# Design review: antibody Fv substitutions against B0R6T4

## Target, site and starting design

The target is the protein with UniProt accession B0R6T4, and the binder is an antibody Fv.

Target sequence: MARFGVDEAGKGPVLGSMFAAAVAGDPAAVPDGVADSKRLSADRRAELDDRVRASMRVGVAEVPVDRIDDPETDMNTLTVAAQADALGRVVADGMAGYVDAGDVNEQRFGRRVANRVAADVAVTAEHGADDEYDLVAAASIVAKVARDAHVDALAAAFDADIGSGYPSDSTTREFLAAYVREHGELPECARASWQTSRDALGAAEQSALDEF

Starting Fv: VH: EVQLVESGGGLVKPGGSLRLSCAASGQLFSEAWMSWVRQAPGKGLEWVGRIKSRWSMETTDYAAPVQGRFTISRDDSKNTLYLQMNSLKTEDTAVYYCTTEFSEESGYYFDYWGQGTLVTVSS VL: DVQMTQSPSSLSASVGDRVTITCRASQGISSALAWYQQRPGKAPNLLIYDASSLESGVPSRFSGSGSGTDFTLTISTLQPEDFATYYCQQANSFPLTFGQGTKVEIK

This is the structural model for those sequences.
Amino acid sequence: MARFGVDEAGKGPVLGSMFAAAVAGDPAAVPDGVADSKRLSADRRAELDDRVRASMRVGVAEVPVDRIDDPETDMNTLTVAAQADALGRVVADGMAGYVDAGDVNEQRFGRRVANRVAADVAVTAEHGADDEYDLVAAASIVAKVARDAHVDALAAAFDADIGSGYPSDSTTREFLAAYVREHGELPECARASWQTSRDALGAAEQSALDEF
Amino acid sequence: EVQLVESGGGLVKPGGSLRLSCAASGQLFSEAWMSWVRQAPGKGLEWVGRIKSRWSMETTDYAAPVQGRFTISRDDSKNTLYLQMNSLKTEDTAVYYCTTEFSEESGYYFDYWGQGTLVTVSS
Amino acid sequence: DVQMTQSPSSLSASVGDRVTITCRASQGISSALAWYQQRPGKAPNLLIYDASSLESGVPSRFSGSGSGTDFTLTISTLQPEDFATYYCQQANSFPLTFGQGTKVEIK
């Protein structure tokens, strides 16, 4: 019987988009090894992504930086919308499945996702669902691979090493600092509403003052 | 399931200060918008203020009667919400509840509530 | 500020009765209205949000309706545990404001 799993990747980075992925199909068709997703190398993740896409229906939704920075919304609402968009690409009436809850209230999160999907679906949202359900683990892999490809495309576009795009990555912070120093503004791939971006702008302003 | 537990209430003289804490259980406290709501003895509910999540820069909003006197803060590493109350007045006497706030169709609502902590401001 | 006026301020009813509580906003708030139940000595709990959406775990005997300025909470078949004070809250604009409450007493 066909079921679904949904997850997102890239909620925390300072650079680039967030992605949601939905995987639908027979749970018995999920490739072996998705349950170990948190310990996978990037190459193993890409291999599993290929296998998931070969045996399952897959939907992906992207949330770009300009939507993330929109003051009229918030990350929890964007996460709901992204998961619903991805899910809506792969489901039909009467399907049931699990989503990784992106909010403190699991039941409200699940209801909000279901309400945004046109098909009549039964959504169960749980914290840590990617650890409990193979379809959610598969969705996690698909979302992470989409995020990895996006970061690679950004690095190529800027002809630079941008790191992982996470605030904790020193390569990412160095890229931001250098770009702001050279251009006087954030790169278009940076989430301006993140503290890391504000710190980069502030540090560049202070460095300019110190040179006088 | 999320549980919220307030502490730090007590008796304080007018002009004094008090700090309330709200300990949250459950996952993803850092994602939550949090509010304080108070209830004077025998009276109705009054919104006091709120603090948004890290993703919204933890911006705060306050009701007019407390603006400039109360400060809301949070420590996501300890899953704790704080209310620093300064220049307390007898009108601040109330049970103080911490709540989680969610939005739906541009409306803002309170789904989880603590049991409250009593603050009494009197001479 | 949006002022919320509830009616009646109190009522007495028997188990099994249909109870209706109204809430009026001083200006249009679309459907951005919540209802809370507060039992004696307890914290409030959310019953209804967005005028008519039932919160998870709330019995189906509770329902909400209305839009704009006039809203109604209905308890279709009053139960002994429904003895409480009920508050409406406008959710449309800050500061968020509550009605003064309606106390429901069981005869």
């Amino acid at each position: 019987m066909a079921r679904f799993g949904v997850d997102e990747a890239g909620k925390g980075p300072v650079l680039g988009s967030m992605f949601a992925a939905a995987v639908a199909g027979d749970p018995a068709a999920v490739p072996d090894g998705v349950a170990d997703s948190k310990r996978l190398s990037a190459d193993r993740r890409a291999e599993l992504d290929d296998r998931v896409r070969a045996s399952m229906r897959v939907g992906v939704a992207e949330v770009p930086v300009d939507r993330i920075d929109d003051p009229e919304t918030d990350m929890n609402t964007l996460t709901v919308a992204a998961q619903a968009d991805a899910l809506g690409r792969v489901v039909a009436d009467g399907m049931a499945g699990y989503v990784d809850a992106g909010d403190v209230n699991e039941q409200r999160f699940g209801r909000r996702v279901a309400n945004r999907v046109a098909a009549d679906v039964a959504v169960t949202a749980e914290h840590g669902a990617d650890d409990e359900y193979d379809l959610v683990a598969a969705a996690s892999i698909v979302a992470k691979v989409a995020r990895d490809a996006h970061v690679d495309a950004l690095a190529a576009a800027f002809d630079a090493d941008i790191g992982s795009g996470y605030p904790s990555d020193s390569t990412t912070r160095e890229f931001l600092a250098a770009y702001v120093r050279e251009h006087g503004e954030l790169p278009e791939c940076a989430r301006a509403s993140w503290q890391t971006s504000r710190d980069a702008l502030g540090a560049a302003e202070q460095s300019a003052l110190d040179e006088f | 399931e999320v549980q919220l537990v307030e502490s730090g209430g007590g008796l304080v003289k007018p002009g004094g200060s008090l700090r309330l804490s709200c300990a949250a259980s459950g996952q993803l406290f850092s994602e939550a918008w949090m509010s304080w709501v108070r209830q004077a003895p025998g009276k109705g509910l009054e919104w006091v203020g709120r603090i948004k999540s890290r993703w919204s820069m933890e911006t705060t909003d306050y009701a007019a009667p407390v603006q400039g006197r109360f400060t809301i803060s949070r420590d996501d590493s300890k899953n704790t919400l704080y209310l620093q109350m300064n220049s307390l007045k007898t009108e601040d006497t109330a049970v103080y509840y911490c709540t989680t706030e969610f939005s739906e169709e541009s409306g803002y609502y309170f789904d989880y509530w603590g049991q409250g902590t009593l603050v009494t401001v009197s001479s | 500020d949006v002022q919320m006026t509830q009616s009646p301020s109190s009522l007495s009813a028997s188990v099994g009765d249909r109870v209706t509580i109204t809430c009026r906003a001083s200006q249009g708030i679309s459907s951005a209205l919540a209802w809370y139940q507060q039992r004696p000595g307890k914290a409030p709990n959310l019953l209804i949000y967005d005028a008519s959406s039932l919160e998870s775990g709330v019995p189906s005997r509770f329902s909400g309706s209305g839009s704009g300025t006039d809203f109604t909470l209905t308890i279709s078949t009053l139960q002994p545990e429904d003895f409480a004070t009920y508050y409406c809250q406008q959710a449309n604009s800050f500061p968020l404001t509550f009605g003064q409450g309606t106390k429901v007493e069981i005869k």

Numbering runs sequentially along each chain, without an antibody scheme. Binder residues carry VH or VL, and residues without a prefix belong to the target.

The site combines loops and helices. A loop carrying G102, D103, V104 and N105 leads into a helix that presents three arginines, R108, R111 and R112. A second patch includes the acidic loop residue D74 and the helical residues M75 and N76. K11, G12, H127 and Q195 are also within reach of the Fv.

In the starting design, CDR-H1 lies against the G102–V104 stretch and reaches K11 and D74, while CDR-H2 covers G12 and M75. CDR-H3 and a few VL residues face the arginine-rich helix.

All structures and binding outcomes here come from computation, not experiment. Each step is built on, and compared with, the best design so far, called the reference.

## Step 1: VH S103Q

VH S103Q leaves predicted binding about the same, so the starting design remains the reference. This CDR-H3 serine only grazes D74, T77 and R112. Glutamine is longer and could in principle reach a hydrogen-bond partner, but the variant has no reliable modelled pose, so no new contact can be assigned to it.

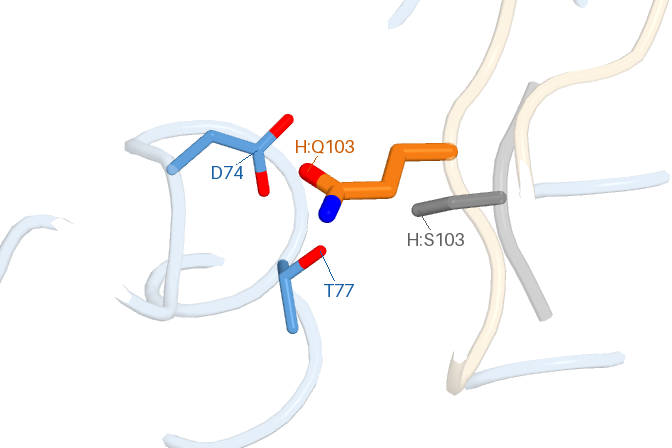
VH S103Q with target D74 and T77, showing the old side chain in gray, the new one in orange and target residues in blue. These views use one predicted model apiece and draw its polar contacts as dashes; the description keeps to bonds found in a majority of the models.

## Step 2: VH S103R

VH S103R is predicted to bind far more tightly and becomes the reference. Where serine made only glancing contact, arginine forms a salt bridge with D74 and a hydrogen bond to the E72 backbone. Its neighbor VH E104 also gains a salt bridge with R111. Since glutamine brings no gain, the likely advantage is arginine's combination of long reach and positive charge beside an acidic loop.

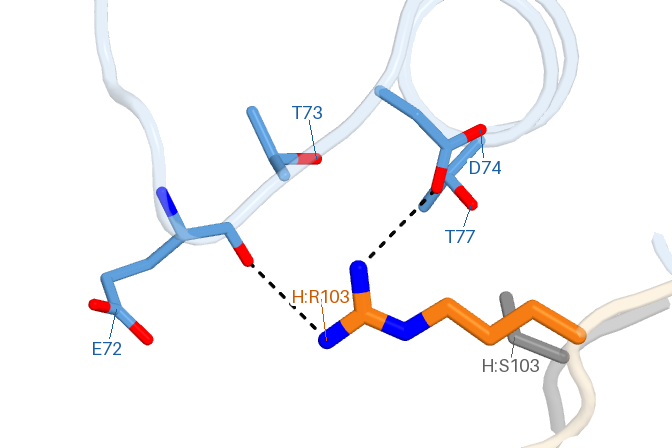
VH S103R with target E72, T73, D74 and T77.

## Step 3: VH E31D, VH M57S and VH D111W

Together, VH E31D, VH M57S and VH D111W give a large predicted loss, and the set is dropped. In the reference, VH E31 in CDR-H1 pairs with K11 and bonds to N76 through its backbone, while VH M57 in CDR-H2 rests against Q195 and R198. VH D111 in CDR-H3 hydrogen-bonds to N105 and lies against R108 in a salt bridge.

The variant cannot be placed on the target with confidence. Replacing a small, paired carboxylate with a bulky neutral ring is a plausible cause, but this step does not separate the three substitutions.

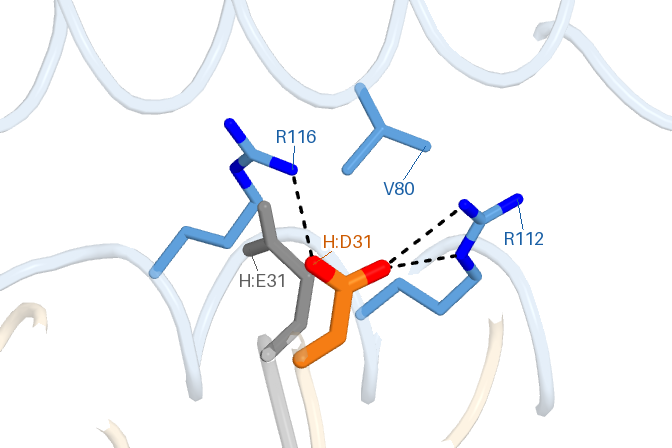
VH E31D with target V80, R112 and R116, the old binder overlaid on the new pose.

## Step 4: VH W33H and VH E104D

The variant with VH W33H and VH E104D is a much poorer predicted binder, and the reference stands. VH W33 in CDR-H1 lies against D74 in the reference, and VH E104 in CDR-H3 forms a salt bridge with R111. Histidine offers less ring surface, and aspartate holds its charge one methylene closer to the backbone. Either change could cost a contact, but with both made at once and the resulting pose uncertain, neither can be singled out.

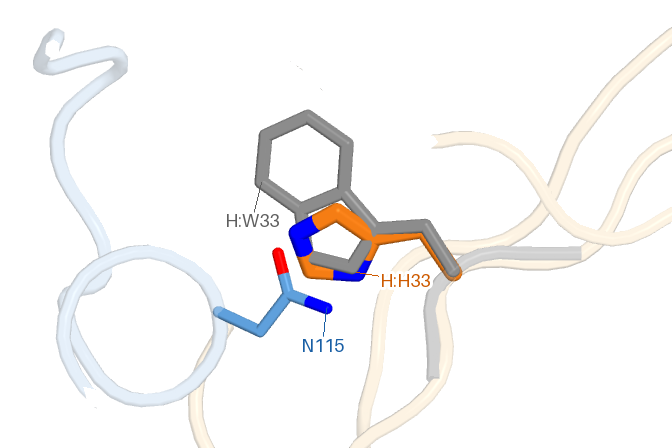
VH W33H with target N115, the old binder overlaid on the new pose.

## Step 5: VH E31D, VH S56D and VH M57G

The combination of VH E31D, VH S56D and VH M57G comes out ahead in the prediction, and all three carry forward. VH D31 keeps both the K11 salt bridge and the backbone hydrogen bond to N76. In CDR-H2, VH S56 had no consistent partner, whereas VH D56 hydrogen-bonds to the M75 backbone and sits against D74 despite their like charges. VH G57 trades methionine's contacts with Q195 and R198 for a backbone hydrogen bond to R198. Nearby, VH W55 loses touch with K11.

The new hydrogen bonds may outweigh the repulsion and lost packing, perhaps helped by glycine's flexibility, although no substitution is isolated. The presence of VH E31D here suggests that it does not by itself explain the loss in step 3.

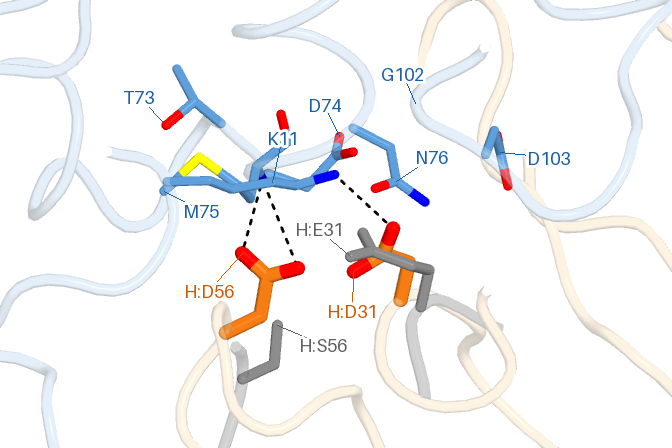
VH E31D and VH S56D with target K11, T73, D74, M75, N76, G102 and D103.

## Step 6: VH F102Y

VH F102Y makes no appreciable difference to the prediction and is not kept. Either ring at this CDR-H3 position rests on R108, and the added hydroxyl finds no partner. The surrounding changes are mixed. VH R103 still touches D74 but loses the salt bridge, and R108 loses its packing with VH D111 and its salt bridge with VL E55. In return, VH E104 settles against R112 and VL Y49 against R111. These shifts may roughly cancel.

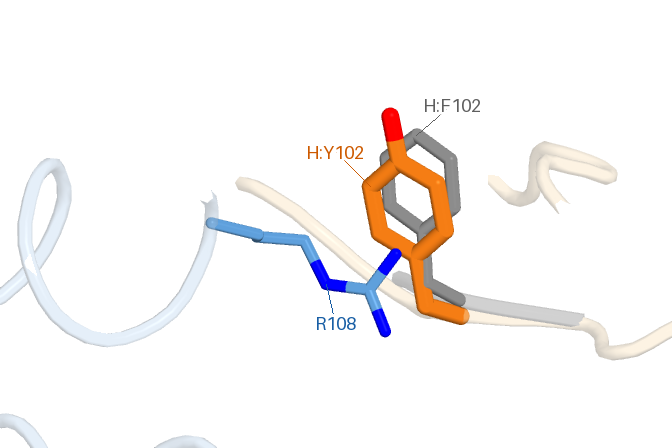
VH F102Y with target R108.

## Step 7: VH L28N

With VH L28N, predicted binding is level with the reference, which stays in place. The CDR-H1 leucine contacts G102, D103, V104 and H127. Asparagine keeps the last two and adds a hydrogen bond to the A101 backbone. Elsewhere, VH D31 meets D103, VH W55 regains K11, and the VH R103 backbone bonds to R112. The position appears to accept a polar side chain, with hydrogen bonding making up for reduced packing.

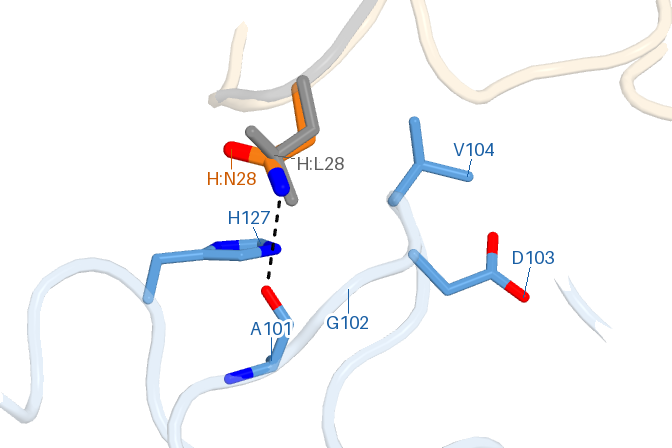
VH L28N with target A101, G102, D103, V104 and H127.

## Step 8: VH F102E

VH F102E is neutral in the prediction, so phenylalanine stays. Glutamate lies along R108 without forming a salt bridge, and it brings negative charge close to D103. VH R103 loses its bond to E72 but gains a backbone bond to R112, while VH E104 exchanges its R112 salt bridge for contact with R108. An acid might seem a natural match for this helix, but the nearby D103 may offset any attraction.

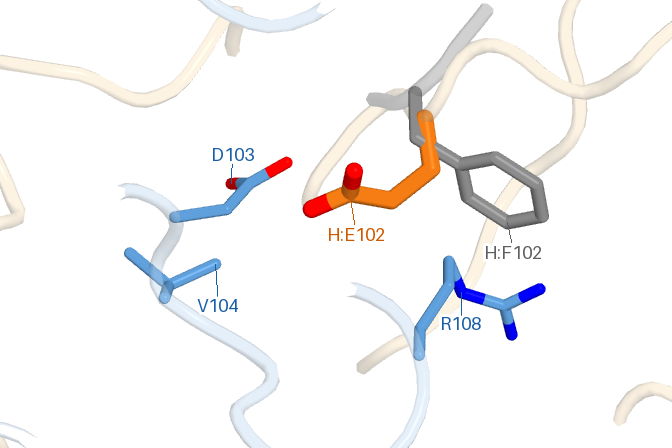
VH F102E with target D103, V104 and R108.

## Step 9: VH F102W

VH F102W is predicted to stabilize the complex and joins the reference. Like phenylalanine, tryptophan lies against R108. VH E104 gains packing with R112 and VL Y49 with R111, while R108 loses its packing with VH D111 and its salt bridge with VL E55.

Tyrosine produces these same shifts without a gain, so the contacts alone do not explain the result. The broader indole ring may cover the arginine better than phenylalanine, tyrosine or glutamate can.

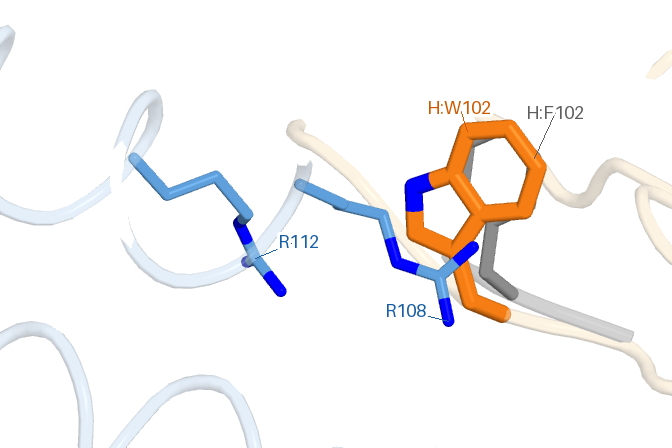
VH F102W with target R108 and R112.

## Step 10: VH W55Q

VH W55Q brings neither a predicted gain nor a loss and is set aside. The CDR-H2 tryptophan touches G12, M75 and W194. Glutamine keeps M75 and W194, gives up G12 and hydrogen-bonds to N76, while VH R103 adds packing against E72. A large ring seems dispensable here when a polar contact takes the place of some packing.

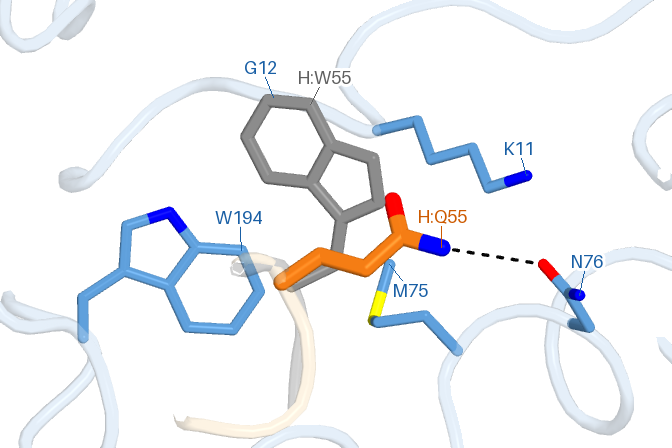
VH W55Q with target K11, G12, M75, N76 and W194.

## Step 11: VH L28R and VH W55Y

Pairing VH L28R with VH W55Y yields a better predicted binder, which becomes the reference. VH R28 keeps leucine's contacts with D103 and H127 and loses those with G102 and V104. It adds a salt bridge with D100 and a hydrogen bond to the A101 backbone, though its charge lies near that of K11. VH Y55 retains G12, M75 and W194, adds K11, and makes a backbone hydrogen bond to W194. VH D31 also picks up contact with D103.

Both positions add polar interactions while preserving some or all of their packing, so either or both could account for the gain.

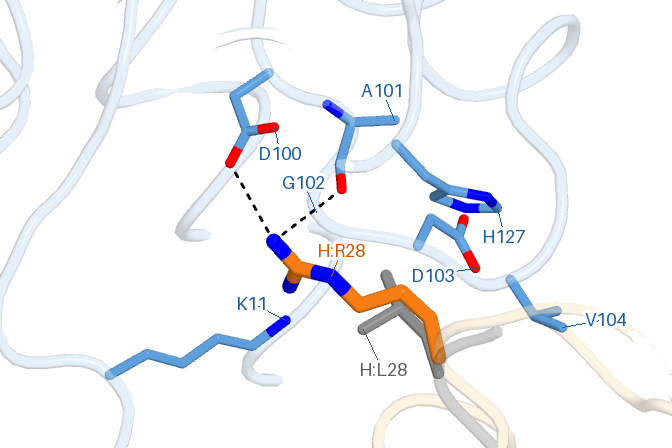
VH L28R with target K11, D100, A101, G102, D103, V104 and H127.

## Step 12: VH R28F

VH R28F is predicted to bind about as tightly as the reference, and arginine is retained. Phenylalanine touches only H127, giving up D100, A101 and D103. Contacts also lapse between VH D31 and D103, VH A32 and V104, and VH Y55 and G12. These losses do not readily explain an even result. Relief of the repulsion with K11 may compensate, and the D100 salt bridge appears not to be essential.

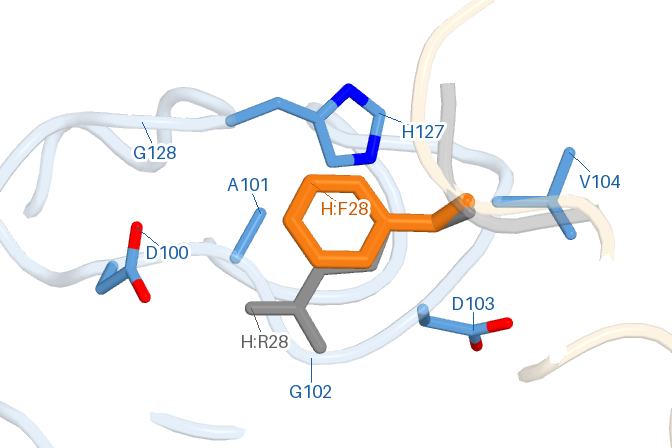
VH R28F with target D100 through V104, H127 and G128.

## Step 13: VH D111K

VH D111K is predicted to destabilize the complex severely and is discarded. Aspartate's hydrogen bond to N105 and salt bridge with R108 both disappear. The Fv adopts a different pose, with the lysine near the positively charged K38 and R39. The likely cause is that reversing the charge opposite R108 makes the original placement unfavorable. This single substitution also supports, without proving, the suspicion about VH D111W in step 3.

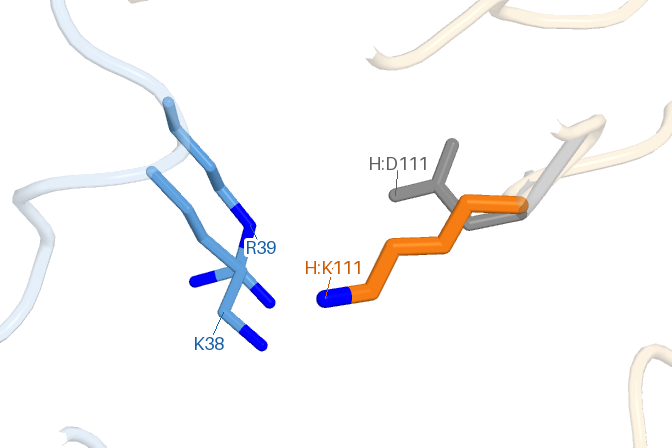
VH D111K with target K38 and R39, the old binder overlaid on the new pose.

## Step 14: VH Q27H, VH D31T and VH G57A

The prediction is essentially unchanged by VH Q27H, VH D31T and VH G57A together, and none carries forward. In CDR-H1, VH H27 keeps glutamine's contact with H127 and adds a hydrogen bond to it. VH T31 preserves the backbone bond to N76 but loses the K11 salt bridge and the D103 contact. VH A57 loses glycine's bond to R198 and only brushes that residue and S193.

Elsewhere, VH E1 bonds to H127 and approaches the like-charged E106, while VH R28 is no longer close to K11 or H127. Gains and losses may balance, so the individual substitutions need not each be neutral.

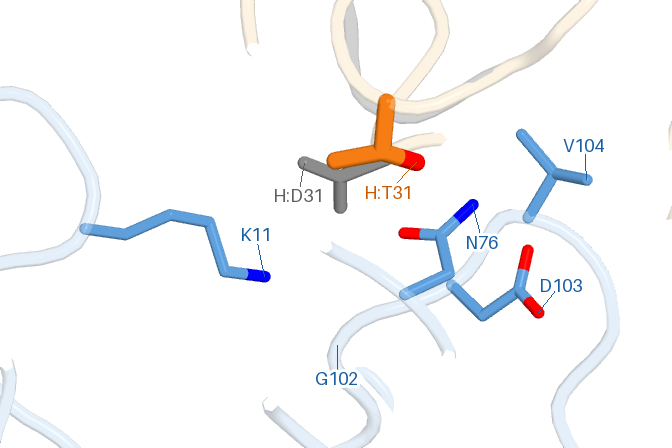
VH D31T with target K11, N76, G102, D103 and V104.

## Final design

The best design in the series is the reference from step 11. It carries VH L28R, VH E31D, VH W55Y, VH S56D, VH M57G, VH F102W and VH S103R, with VL unchanged. It is predicted to bind far more tightly than the start, and its interface is modelled with confidence.

Final Fv: VH: EVQLVESGGGLVKPGGSLRLSCAASGQRFSDAWMSWVRQAPGKGLEWVGRIKSRYDGETTDYAAPVQGRFTISRDDSKNTLYLQMNSLKTEDTAVYYCTTEWREESGYYFDYWGQGTLVTVSS VL: DVQMTQSPSSLSASVGDRVTITCRASQGISSALAWYQQRPGKAPNLLIYDASSLESGVPSRFSGSGSGTDFTLTISTLQPEDFATYYCQQANSFPLTFGQGTKVEIK

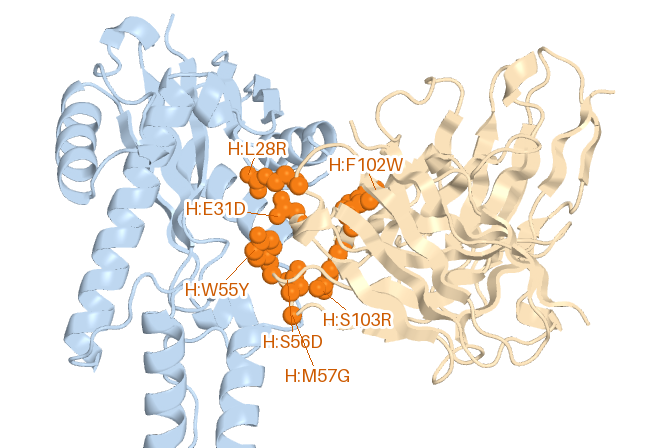
The whole final complex, with the target in pale blue, the binder in pale orange and side chains that differ from the start as orange spheres.

## What this target wants from a binder

Along the arginine-rich helix, the predictions favor acids alongside a broad aromatic ring. VH D111 engages N105 and R108, VH E104 pairs with R111 and R112, and VH W102 covers R108. VL Y49 and VL S56 add hydrogen bonds to R111 and Q107, respectively.

Beside the acidic E72–D74 loop, they favor arginine at VH 103, the one single substitution with a large predicted gain. In the final model it bonds to the E72 backbone and, through its own backbone, to R112. The earlier D74 salt bridge is absent, so its value may extend beyond that one pairing.

Around M75, W194 and R198, the favored CDR-H2 combination is VH Y55, VH D56 and VH G57, which mixes packing with hydrogen bonds involving the backbone. Each arrives with other substitutions, so its own contribution is uncertain. VH 55 also tolerates glutamine, and VH 28 accepts both polar and hydrophobic side chains that keep contact with H127. Either acid at VH 31 reaches K11.

The predictions argue most directly against a positive charge at VH 111. Combined substitutions also warn against a bulky ring there, and against shrinking VH W33 and VH E104 together.